Designing an antibody Fv against a DUF465 domain-containing protein

The surface this binder covers is helical, with charged and polar side chains interspersed among hydrophobic ones. It belongs to a DUF465 domain-containing protein from an Acidobacteriota bacterium, and the sequence used here may be one domain of that protein.

Target sequence: MELADPEIRNILLDESDEFLGLVRQHAGFECRLEELAKMPAPTEEEWIEEIQLKKHKLVLKDQMATLIRDYRREKLAVTH

Starting antibody Fv: VH: EVKLVESGGDLVKPGGSLKLSCAASGFTFSKDTMSWVRQTPDKRLEWVATISKTGNEKYYPDSVKGRFTISRDNAKNTLYLQIDSLKSEDTAIYFCARDKLDDPNGYWGQGTSVTVSS VL: DIVMTQSPATLSVTPGDRVSLSCRASQTISILVHWYQQKSHESPRLLIKFASTSLSGIPSRFSGSGSGSDFTLSINSVEPEDVGVYYCQNVFTDFLTFGGGTKLEIK

Backbone model:
Amino acid sequence: MELADPEIRNILLDESDEFLGLVRQHAGFECRLEELAKMPAPTEEEWIEEIQLKKHKLVLKDQMATLIRDYRREKLAVTH
Amino acid sequence: EVKLVESGGDLVKPGGSLKLSCAASGFTFSKDTMSWVRQTPDKRLEWVATISKTGNEKYYPDSVKGRFTISRDNAKNTLYLQIDSLKSEDTAIYFCARDKLDDPNGYWGQGTSVTVSS
Amino acid sequence: DIVMTQSPATLSVTPGDRVSLSCRASQTISILVHWYQQKSHESPRLLIKFASTSLSGIPSRFSGSGSGSDFTLSINSVEPEDVGVYYCQNVFTDFLTFGGGTKLEIK
């Protein structure tokens, strides 16, 4: 039976320093984005930072998805 | 079966020192990050130290930093906590804990009691 | 340091009630939170890891939810054996701070 993505995520959180690092980086960007959203009059540099952080979050999400897919593929290859 | 057995707790005077030990079995000790957690008399849980798999990285909260030293001997499957300059607020039951959480019954030992009293 | 705030401090219930225990982190920590149960005269026992993953052997009435900074432990139908103290633990950093606990008791 094939493992669901949340199950593989939890395995990788336990077993992969790389995956844990990606999750921590993503949460760090969320924290900075929350700070930026609270600013009543952000500078141009702060608006550019917000856009860049949103783009980097997407990259981190894609990297995490890739690790989940690679893990699933690796487990299927072992069972075949 | 995962098993963690703490020892070395005692009644000591303020300013004294103790070395706590934790004997581990039932898992590959050298592959787990290990921690010490204490429970104070008011039932609060307080993390007091973490050590990496190899022993190269050690982490402490400010409340114990400089007084507590975590160490491990992977050849003996043993975790240690050196507790110096003991204060009354260090009175607690001390548990060792493993980072890898795959068995609800084997995370923590039964604890060893440290009492700091004049 | 990440502060974990649990509420309520004490929860008095009747068997069969559905209850929810709250844990709030001082910053966003994704799903990196664990929940423990401690019964009288016992060591703490891990119930839920990574916000929502139940360990083998844990009764199905226990479940966890949340992501970011707000987390909930739910007991679908409380049984008398569930009396004890419940703790959340931050595992986002190597500074593994605990919440102050919620005491569950039967009226």
């Amino acid at each position: 039976m094939e493992l669901a993505d949340p199950e593989i995520r939890n395995i990788l959180l336990d077993e992969s320093d790389e995956f844990l690092g990606l999750v921590r980086q993503h949460a760090g960007f969320e924290c900075r984005l929350e700070e930026l959203a609270k600013m009543p009059a952000p500078t141009e540099e702060e608006w550019i930072e917000e856009i860049q952080l949103k783009k980097h979050k997407l990259v981190l999400k894609d990297q995490m998805a890739t690790l989940i897919r690679d893990y699933r593929r690796e487990k299927l290859a072992v069972t075949h | 079966e995962v098993k963690l057995v703490e020892s070395g707790g005692d009644l000591v005077k303020p300013g004294g020192s103790l070395k706590l030990s934790c004997a581990a079995s039932g898992f590959t000790f050298s592959k787990d990050t290990m921690s010490w957690v204490r429970q104070t008399p008011d039932k609060r849980l307080e993390w007091v130290a973490t050590i990496s798999k190899t022993g190269n990285e050690k982490y402490y909260p400010d409340s114990v930093k400089g007084r507590f030293t975590i160490s491990r001997d992977n050849a003996k499957n043993t975790l240690y906590l050196q507790i110096d300059s003991l204060k009354s607020e260090d009175t607690a039951i001390y548990f060792c804990a493993r980072d890898k959480l795959d068995d609800p019954n084997g995370y923590w030992g039964q604890g060893t009691s440290v009492t700091v009293s004049s | 340091d990440i502060v974990m705030t649990q509420s309520p401090a004490t929860l008095s219930v009747t068997p069969g009630d559905r209850v929810s225990l709250s844990c709030r982190a001082s910053q966003t920590i994704s799903i990196l939170v664990h929940w423990y149960q401690q019964k009288s005269h016992e060591s703490p026992r891990l119930l839920i890891k990574f916000a929502s993953t139940s360990l083998s052997g844990i009764p199905s009435r226990f479940s966890g939810s949340g992501s970011g900074s707000d987390f909930t432990l739910s007991i679908n139908s409380v049984e008398p054996e569930d009396v004890g103290v419940y703790y959340c633990q931050n595992v986002f950093t190597d500074f593994l701070t605990f919440g102050g606990g919620t005491k569950l008791e039967i009226k």

All structures and binding outcomes described here come from computation, and none is an experimental measurement. Binder residues carry the prefix H: for the heavy chain or L: for the light chain, while target residues have no prefix. Numbering runs sequentially along each chain and follows no antibody scheme. Each variant is made from the baseline, the best design so far, and compared with it.

1. Problem: L:Phe50 sits in the CDR-L2 loop, and its partners are unknown because the starting design cannot be placed reliably on the target. Would L:p.Phe50Gln disrupt binding? Solution: Yes, predicted binding is weaker, and the replacement is dropped. The variant's placement is also uncertain. Exchanging an aromatic ring for a polar amide may remove useful hydrophobic surface, but no contacts confirm this.

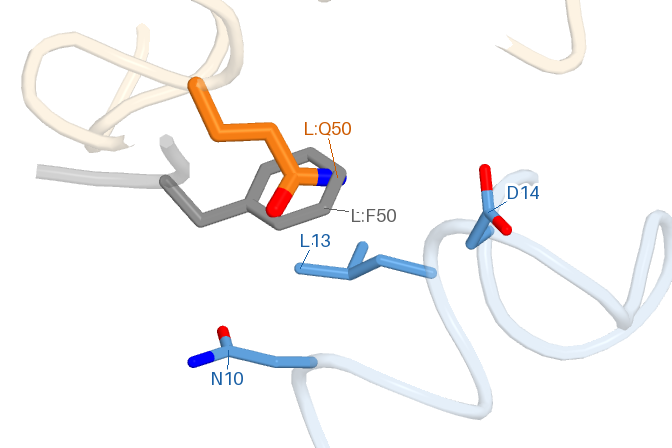
L:p.Phe50Gln is shown with target Asn10, Leu13 and Asp14, with the old side chain in gray, the new one in orange and target residues in blue. Dashes in these pictures mark polar contacts in a single prediction; the discussion ignores those that don't recur across predictions.

2. Problem: L:p.Ile31Glu puts a negative charge in CDR-L1, in place of a hydrophobic residue with no established partner. Does it improve binding, or is it a liability? Solution: Neither; it is predicted to be about neutral, and the baseline stays. The binding arrangement remains unresolved, so contacts cannot explain this tolerance.

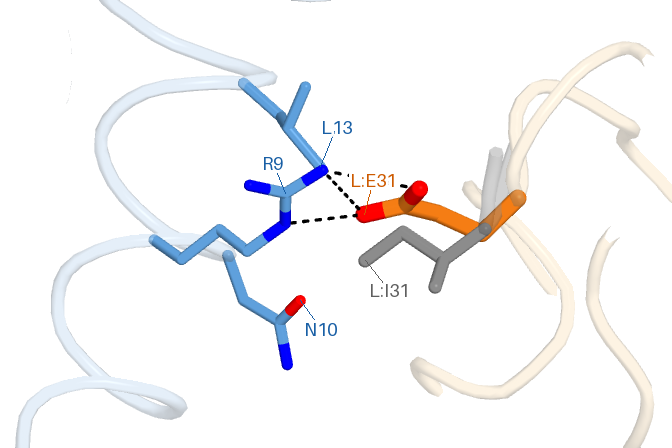
L:p.Ile31Glu is shown with target Arg9, Asn10 and Leu13.

3. Problem: L:p.Ile31Phe adds a ring to CDR-L1, and L:p.Phe92Tyr adds a hydroxyl to a ring in CDR-L3. Neither original residue has dependable contacts. Is this variant a stronger binder than the baseline, or a weaker one? Solution: A weaker one, as modelled, so neither replacement is kept. Its position on the target is unclear, and the loss cannot be assigned to either change.

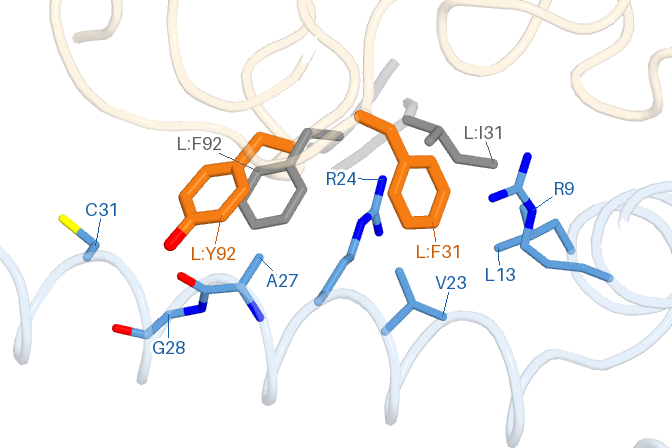
L:p.Ile31Phe and L:p.Phe92Tyr appear with target Arg9, Leu13, Val23, Arg24, Ala27, Gly28 and Cys31.

4. Problem: L:p.Phe50Pro exchanges the CDR-L2 phenylalanine, its partners still unknown, for a residue that constrains the backbone. Is this variant worth pursuing? Solution: No, it is predicted to bind worse and is set aside. No trustworthy interface emerges. Glutamine and proline both fall short here, which suggests that the phenylalanine itself is useful.

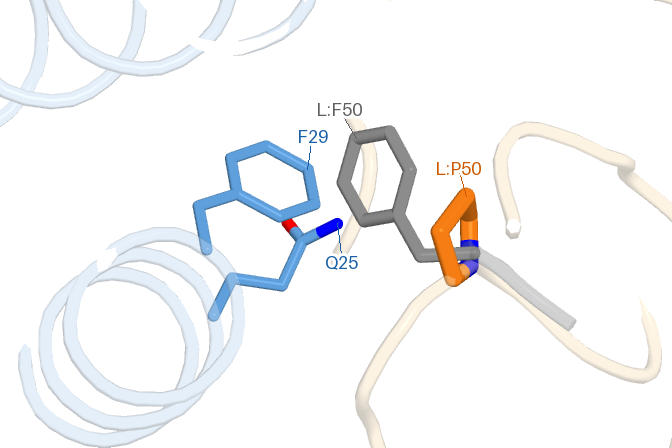
L:p.Phe50Pro is shown with target Gln25 and Phe29, with the old binder overlaid on the new pose.

5. Problem: L:p.Leu32Phe enlarges a hydrophobic CDR-L1 residue whose contacts are undetermined. Where does this variant land relative to the baseline? Solution: Below it in predicted binding, so leucine stays. The ring may be too bulky, although there is no reliable structure of the complex to check this against.

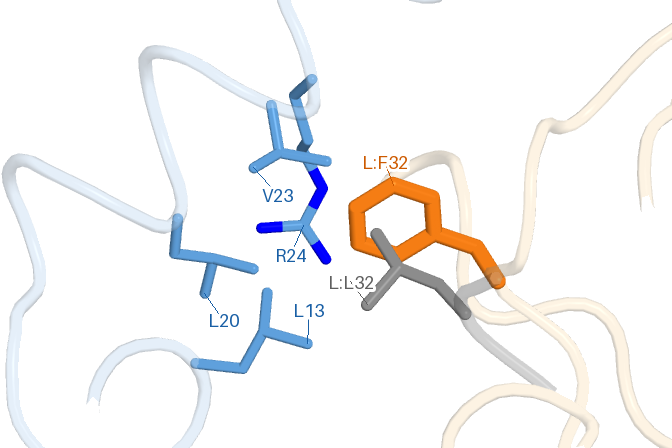
L:p.Leu32Phe appears with target Leu13, Leu20, Val23 and Arg24.

6. Problem: L:p.Ser30Thr adds a methyl group in CDR-L1, while L:p.Phe92Ile removes a ring from CDR-L3. Neither old residue has known partners. Does the binder attach better than before? Solution: No, it is expected to attach less well, and both replacements are discarded. Both introduce branching near the backbone, but the uncertain placement leaves the cause open.

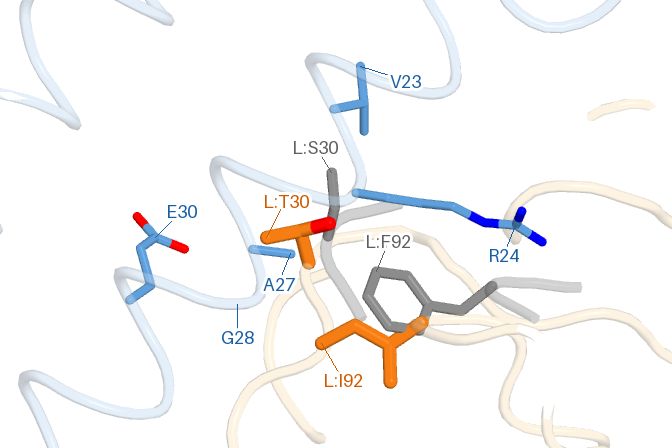
L:p.Ser30Thr and L:p.Phe92Ile appear with target Val23, Arg24, Ala27, Gly28 and Glu30.

7. Problem: H:p.Asp102Ser removes a charge from CDR-H3, and L:p.Thr28Phe adds a ring to CDR-L1, both at positions without established contacts. Would they disrupt binding? Solution: No, they enhance predicted binding, and this variant becomes the baseline. The binder now takes a defined position, with L:Phe28 resting against target Glu30 and Glu34 and H:Ser102 grazing target Asp14. The ring plausibly covers the glutamates' methylene groups, and serine may ease repulsion from Asp14, but this variant cannot separate the two effects.

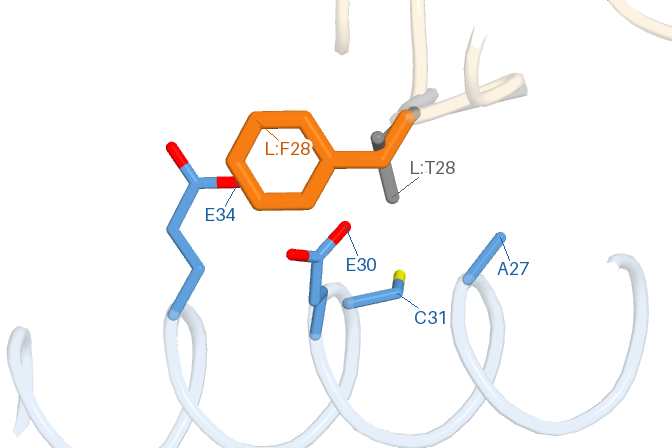
L:p.Thr28Phe is shown with target Ala27, Glu30, Cys31 and Glu34.

8. Problem: H:Ser102 grazes target Asp14, and L:Leu32 lies against target Leu13 and Val23. Does enlarging both, through H:p.Ser102Asn and L:p.Leu32Phe, improve binding, or is it a liability? Solution: It is a large predicted liability, and the baseline stands. The binder no longer has a dependable placement. Crowding at light-chain position 32 would fit variant 5 as well, though the asparagine may add to the loss.

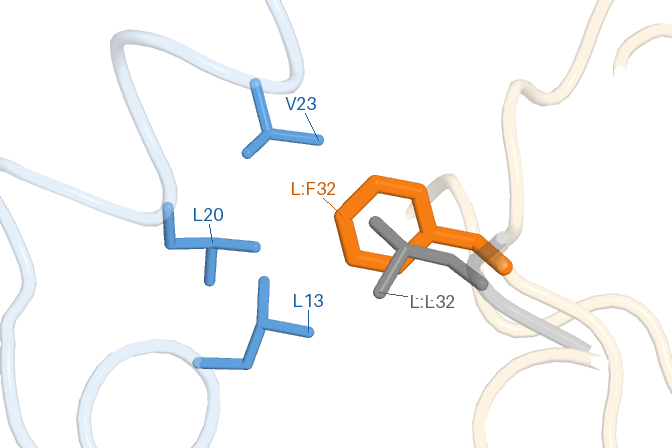
L:p.Leu32Phe is shown with target Leu13, Leu20 and Val23, with the variant overlaid on the earlier design's pose.

9. Problem: L:p.Phe28Trp enlarges the ring beside target Glu30 and Glu34, while L:p.Phe50Leu removes the ring that meets target Asn10, Leu13 and Asp14. Which better describes this variant: a stronger binder than the baseline, or a weaker one? Solution: A far weaker one in the prediction, so both phenylalanines stay. The interface becomes unresolved. A third unfavorable result involving L:Phe50 suggests that its ring matters, but tryptophan may also fit poorly.

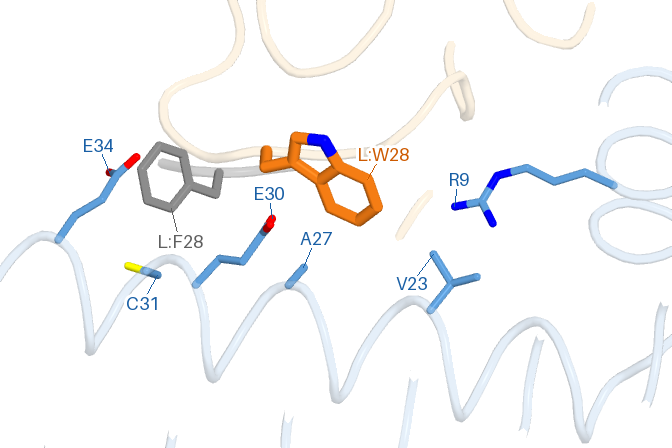
L:p.Phe28Trp appears with target Arg9, Val23, Ala27, Glu30, Cys31 and Glu34.

10. Problem: H:p.Ser102Asp restores the acid where serine grazes target Asp14, and L:p.Ile31Phe replaces a side chain touching target Arg9 and Leu13. Is this variant worth pursuing? Solution: Not for binding, which is predicted to be about unchanged, so the baseline stays. H:Asp102 has no persistent partner, and L:Phe31 meets target Val23 while L:Leu32 loses that contact. Tolerance of the restored acid hints that L:Phe28 matters more in variant 7, although the accompanying replacement could mask a cost.

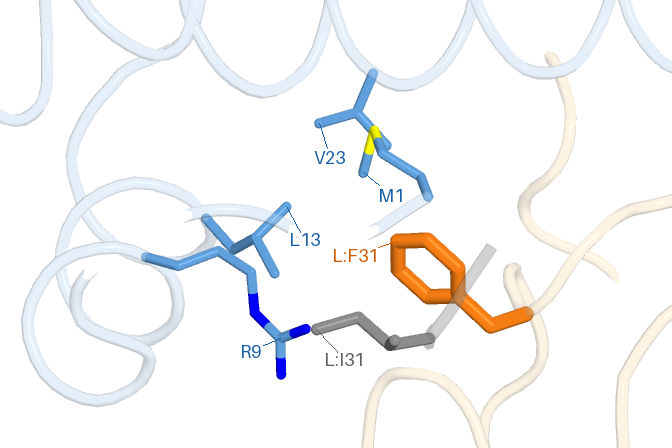
L:p.Ile31Phe appears with target Met1, Arg9, Leu13 and Val23.

11. Problem: L:Thr53 in CDR-L2 forms a hydrogen bond with target Asn10, and L:p.Thr53Ile makes this side chain nonpolar. Where does the variant land relative to the baseline? Solution: Above it in computed binding, and it becomes the new baseline. Isoleucine rests against Asn10, while L:Ser30 gains contact with target Ala27 and the framework residue L:Lys49 with target Asp14. A closer overall fit probably outweighs the lost hydrogen bond, which may be worth little if water competes for it.

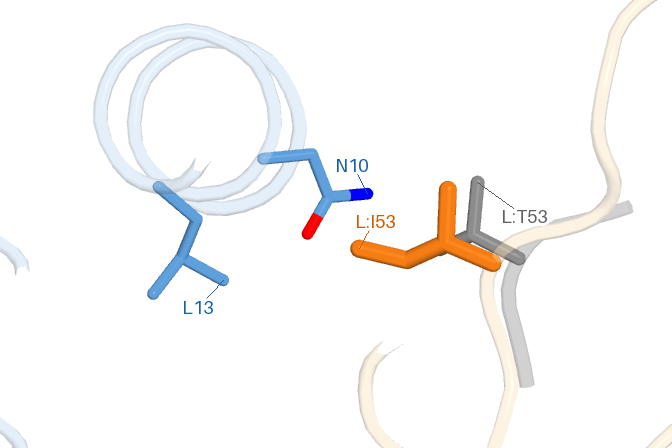
L:p.Thr53Ile is shown with target Asn10 and Leu13, with the old binder overlaid on the new pose.

12. Problem: L:p.Ser30Gly removes the small CDR-L1 side chain lying against target Ala27. Does the binder attach better afterward? Solution: No, it is predicted to attach about as before, and serine is retained. Glycine only brushes Ala27, which suggests that the serine contact contributes little.

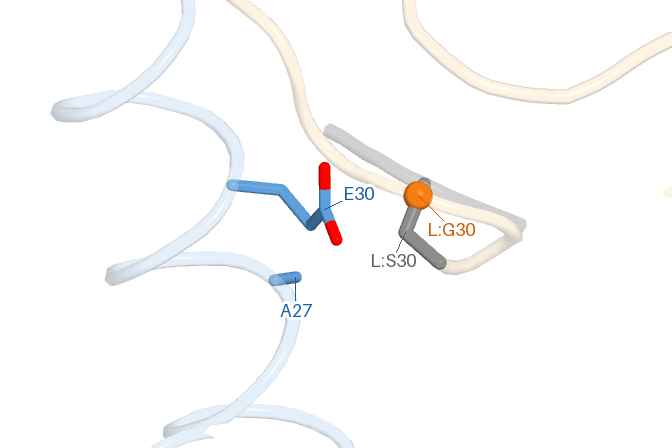
L:p.Ser30Gly appears with target Ala27 and Glu30.

13. Problem: H:p.Asp99Arg reverses a charge in CDR-H3, and L:p.Phe95Leu shrinks a CDR-L3 side chain. Neither old residue touches the target consistently. Would these replacements disrupt binding? Solution: No, modelled binding improves, and both enter the baseline. H:Arg99 forms a salt bridge with target Asp17 and lies against target Leu20, while L:Leu95 still lacks a regular partner. Arginine's positive tip and long hydrocarbon stem suit an acid beside a leucine. That is a plausible explanation, although neither replacement is tested alone.

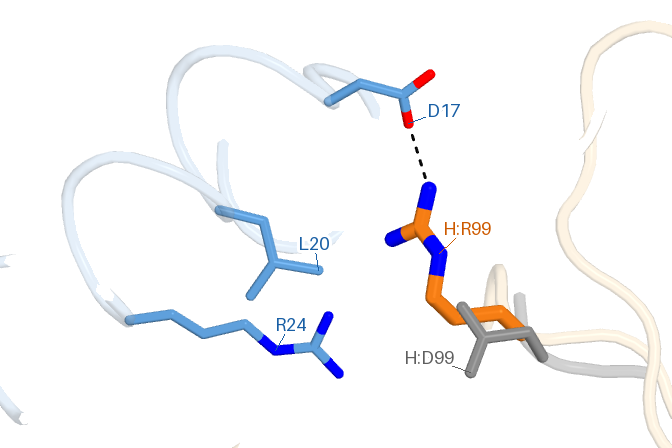
H:p.Asp99Arg is shown with target Asp17, Leu20 and Arg24.

14. Problem: H:Leu101 in CDR-H3 makes only glancing contact with target Asp14. Does H:p.Leu101Phe improve binding, or is it a liability? Solution: Neither; the prediction is about neutral, and leucine stays. Phenylalanine also just skims Asp14, so its extra surface apparently finds little to cover.

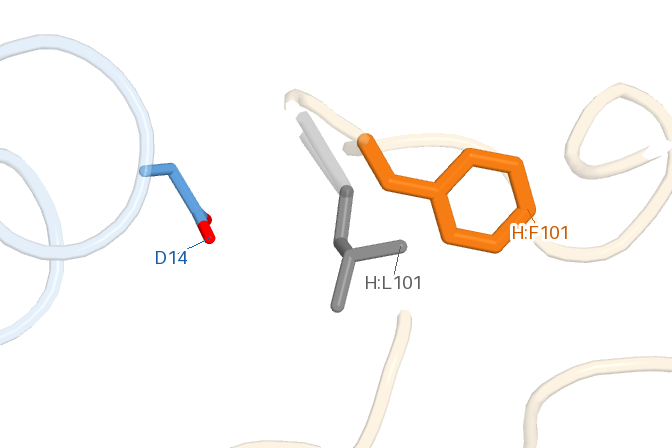
H:p.Leu101Phe appears with target Asp14.

15. Problem: L:p.Val91Phe and L:p.Thr93Ser alter two CDR-L3 residues that form backbone hydrogen bonds with target Arg24. Is this variant worth pursuing? Solution: Not for binding; it is computed to be about the same, and neither replacement is adopted. Both hydrogen bonds persist, as backbone interactions can when side chains change. L:Phe91 gains contact with target Leu20, but H:Lys100 loses its salt bridge to target Asp17, so the effects may cancel.

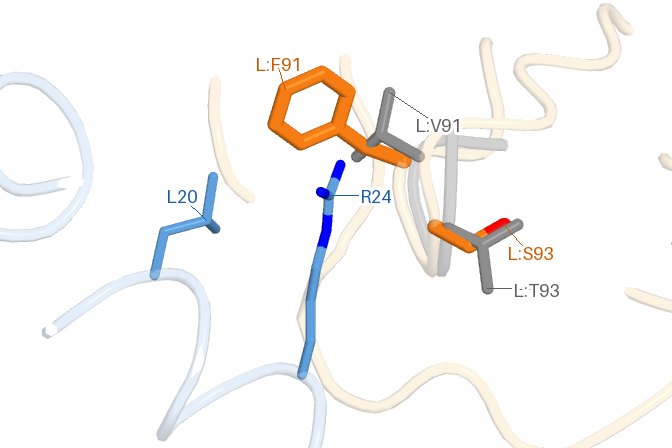
L:p.Val91Phe and L:p.Thr93Ser appear with target Leu20 and Arg24.

The best design overall is variant 13, which carries H:p.Asp99Arg, H:p.Asp102Ser, L:p.Thr28Phe, L:p.Thr53Ile and L:p.Phe95Leu. Its predicted binding is far better than that of the starting design, and its interface is modelled with moderate confidence.

Final design: VH: EVKLVESGGDLVKPGGSLKLSCAASGFTFSKDTMSWVRQTPDKRLEWVATISKTGNEKYYPDSVKGRFTISRDNAKNTLYLQIDSLKSEDTAIYFCARRKLSDPNGYWGQGTSVTVSS VL: DIVMTQSPATLSVTPGDRVSLSCRASQFISILVHWYQQKSHESPRLLIKFASISLSGIPSRFSGSGSGSDFTLSINSVEPEDVGVYYCQNVFTDLLTFGGGTKLEIK

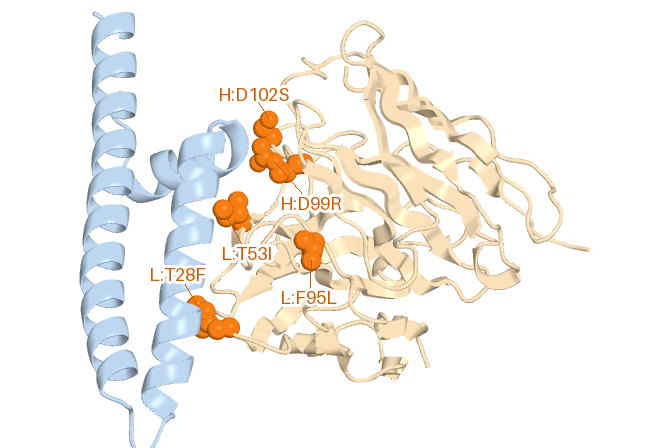
The whole final complex shows the target in pale blue and the binder in pale orange, with side chains that differ from the start as orange spheres.

Against this target, the predictions favor hydrophobic light-chain contacts along the helices, supported by complementary charges. Phenylalanine suits light-chain position 28, over target Ala27, Glu30, Cys31 and Glu34, and position 50, which meets target Leu13 and Leu20 in the final model. L:Phe92 covers target Ala27 and Gly28, and L:Leu32 now lies against target Arg24. Beside target Asn10, nonpolar L:Ile53 is preferred to threonine.

For the target's acids, the modelled partners are long, positive side chains: H:Lys53, H:Arg99 and H:Lys100 pair with Asp17, and L:Lys49 pairs with Asp14. Target Arg24 is held by acidic L:Asp94 and by backbone hydrogen bonds from L:Val91 and L:Thr93. Most of these polar contacts are seen in the model without being tested individually.

The predictions argue most directly against replacing L:Phe50 with glutamine or proline and against enlarging L:Leu32 to phenylalanine. With less certainty, because the evidence comes from paired replacements, they also favor keeping L:Phe92 and avoiding tryptophan in place of L:Phe28.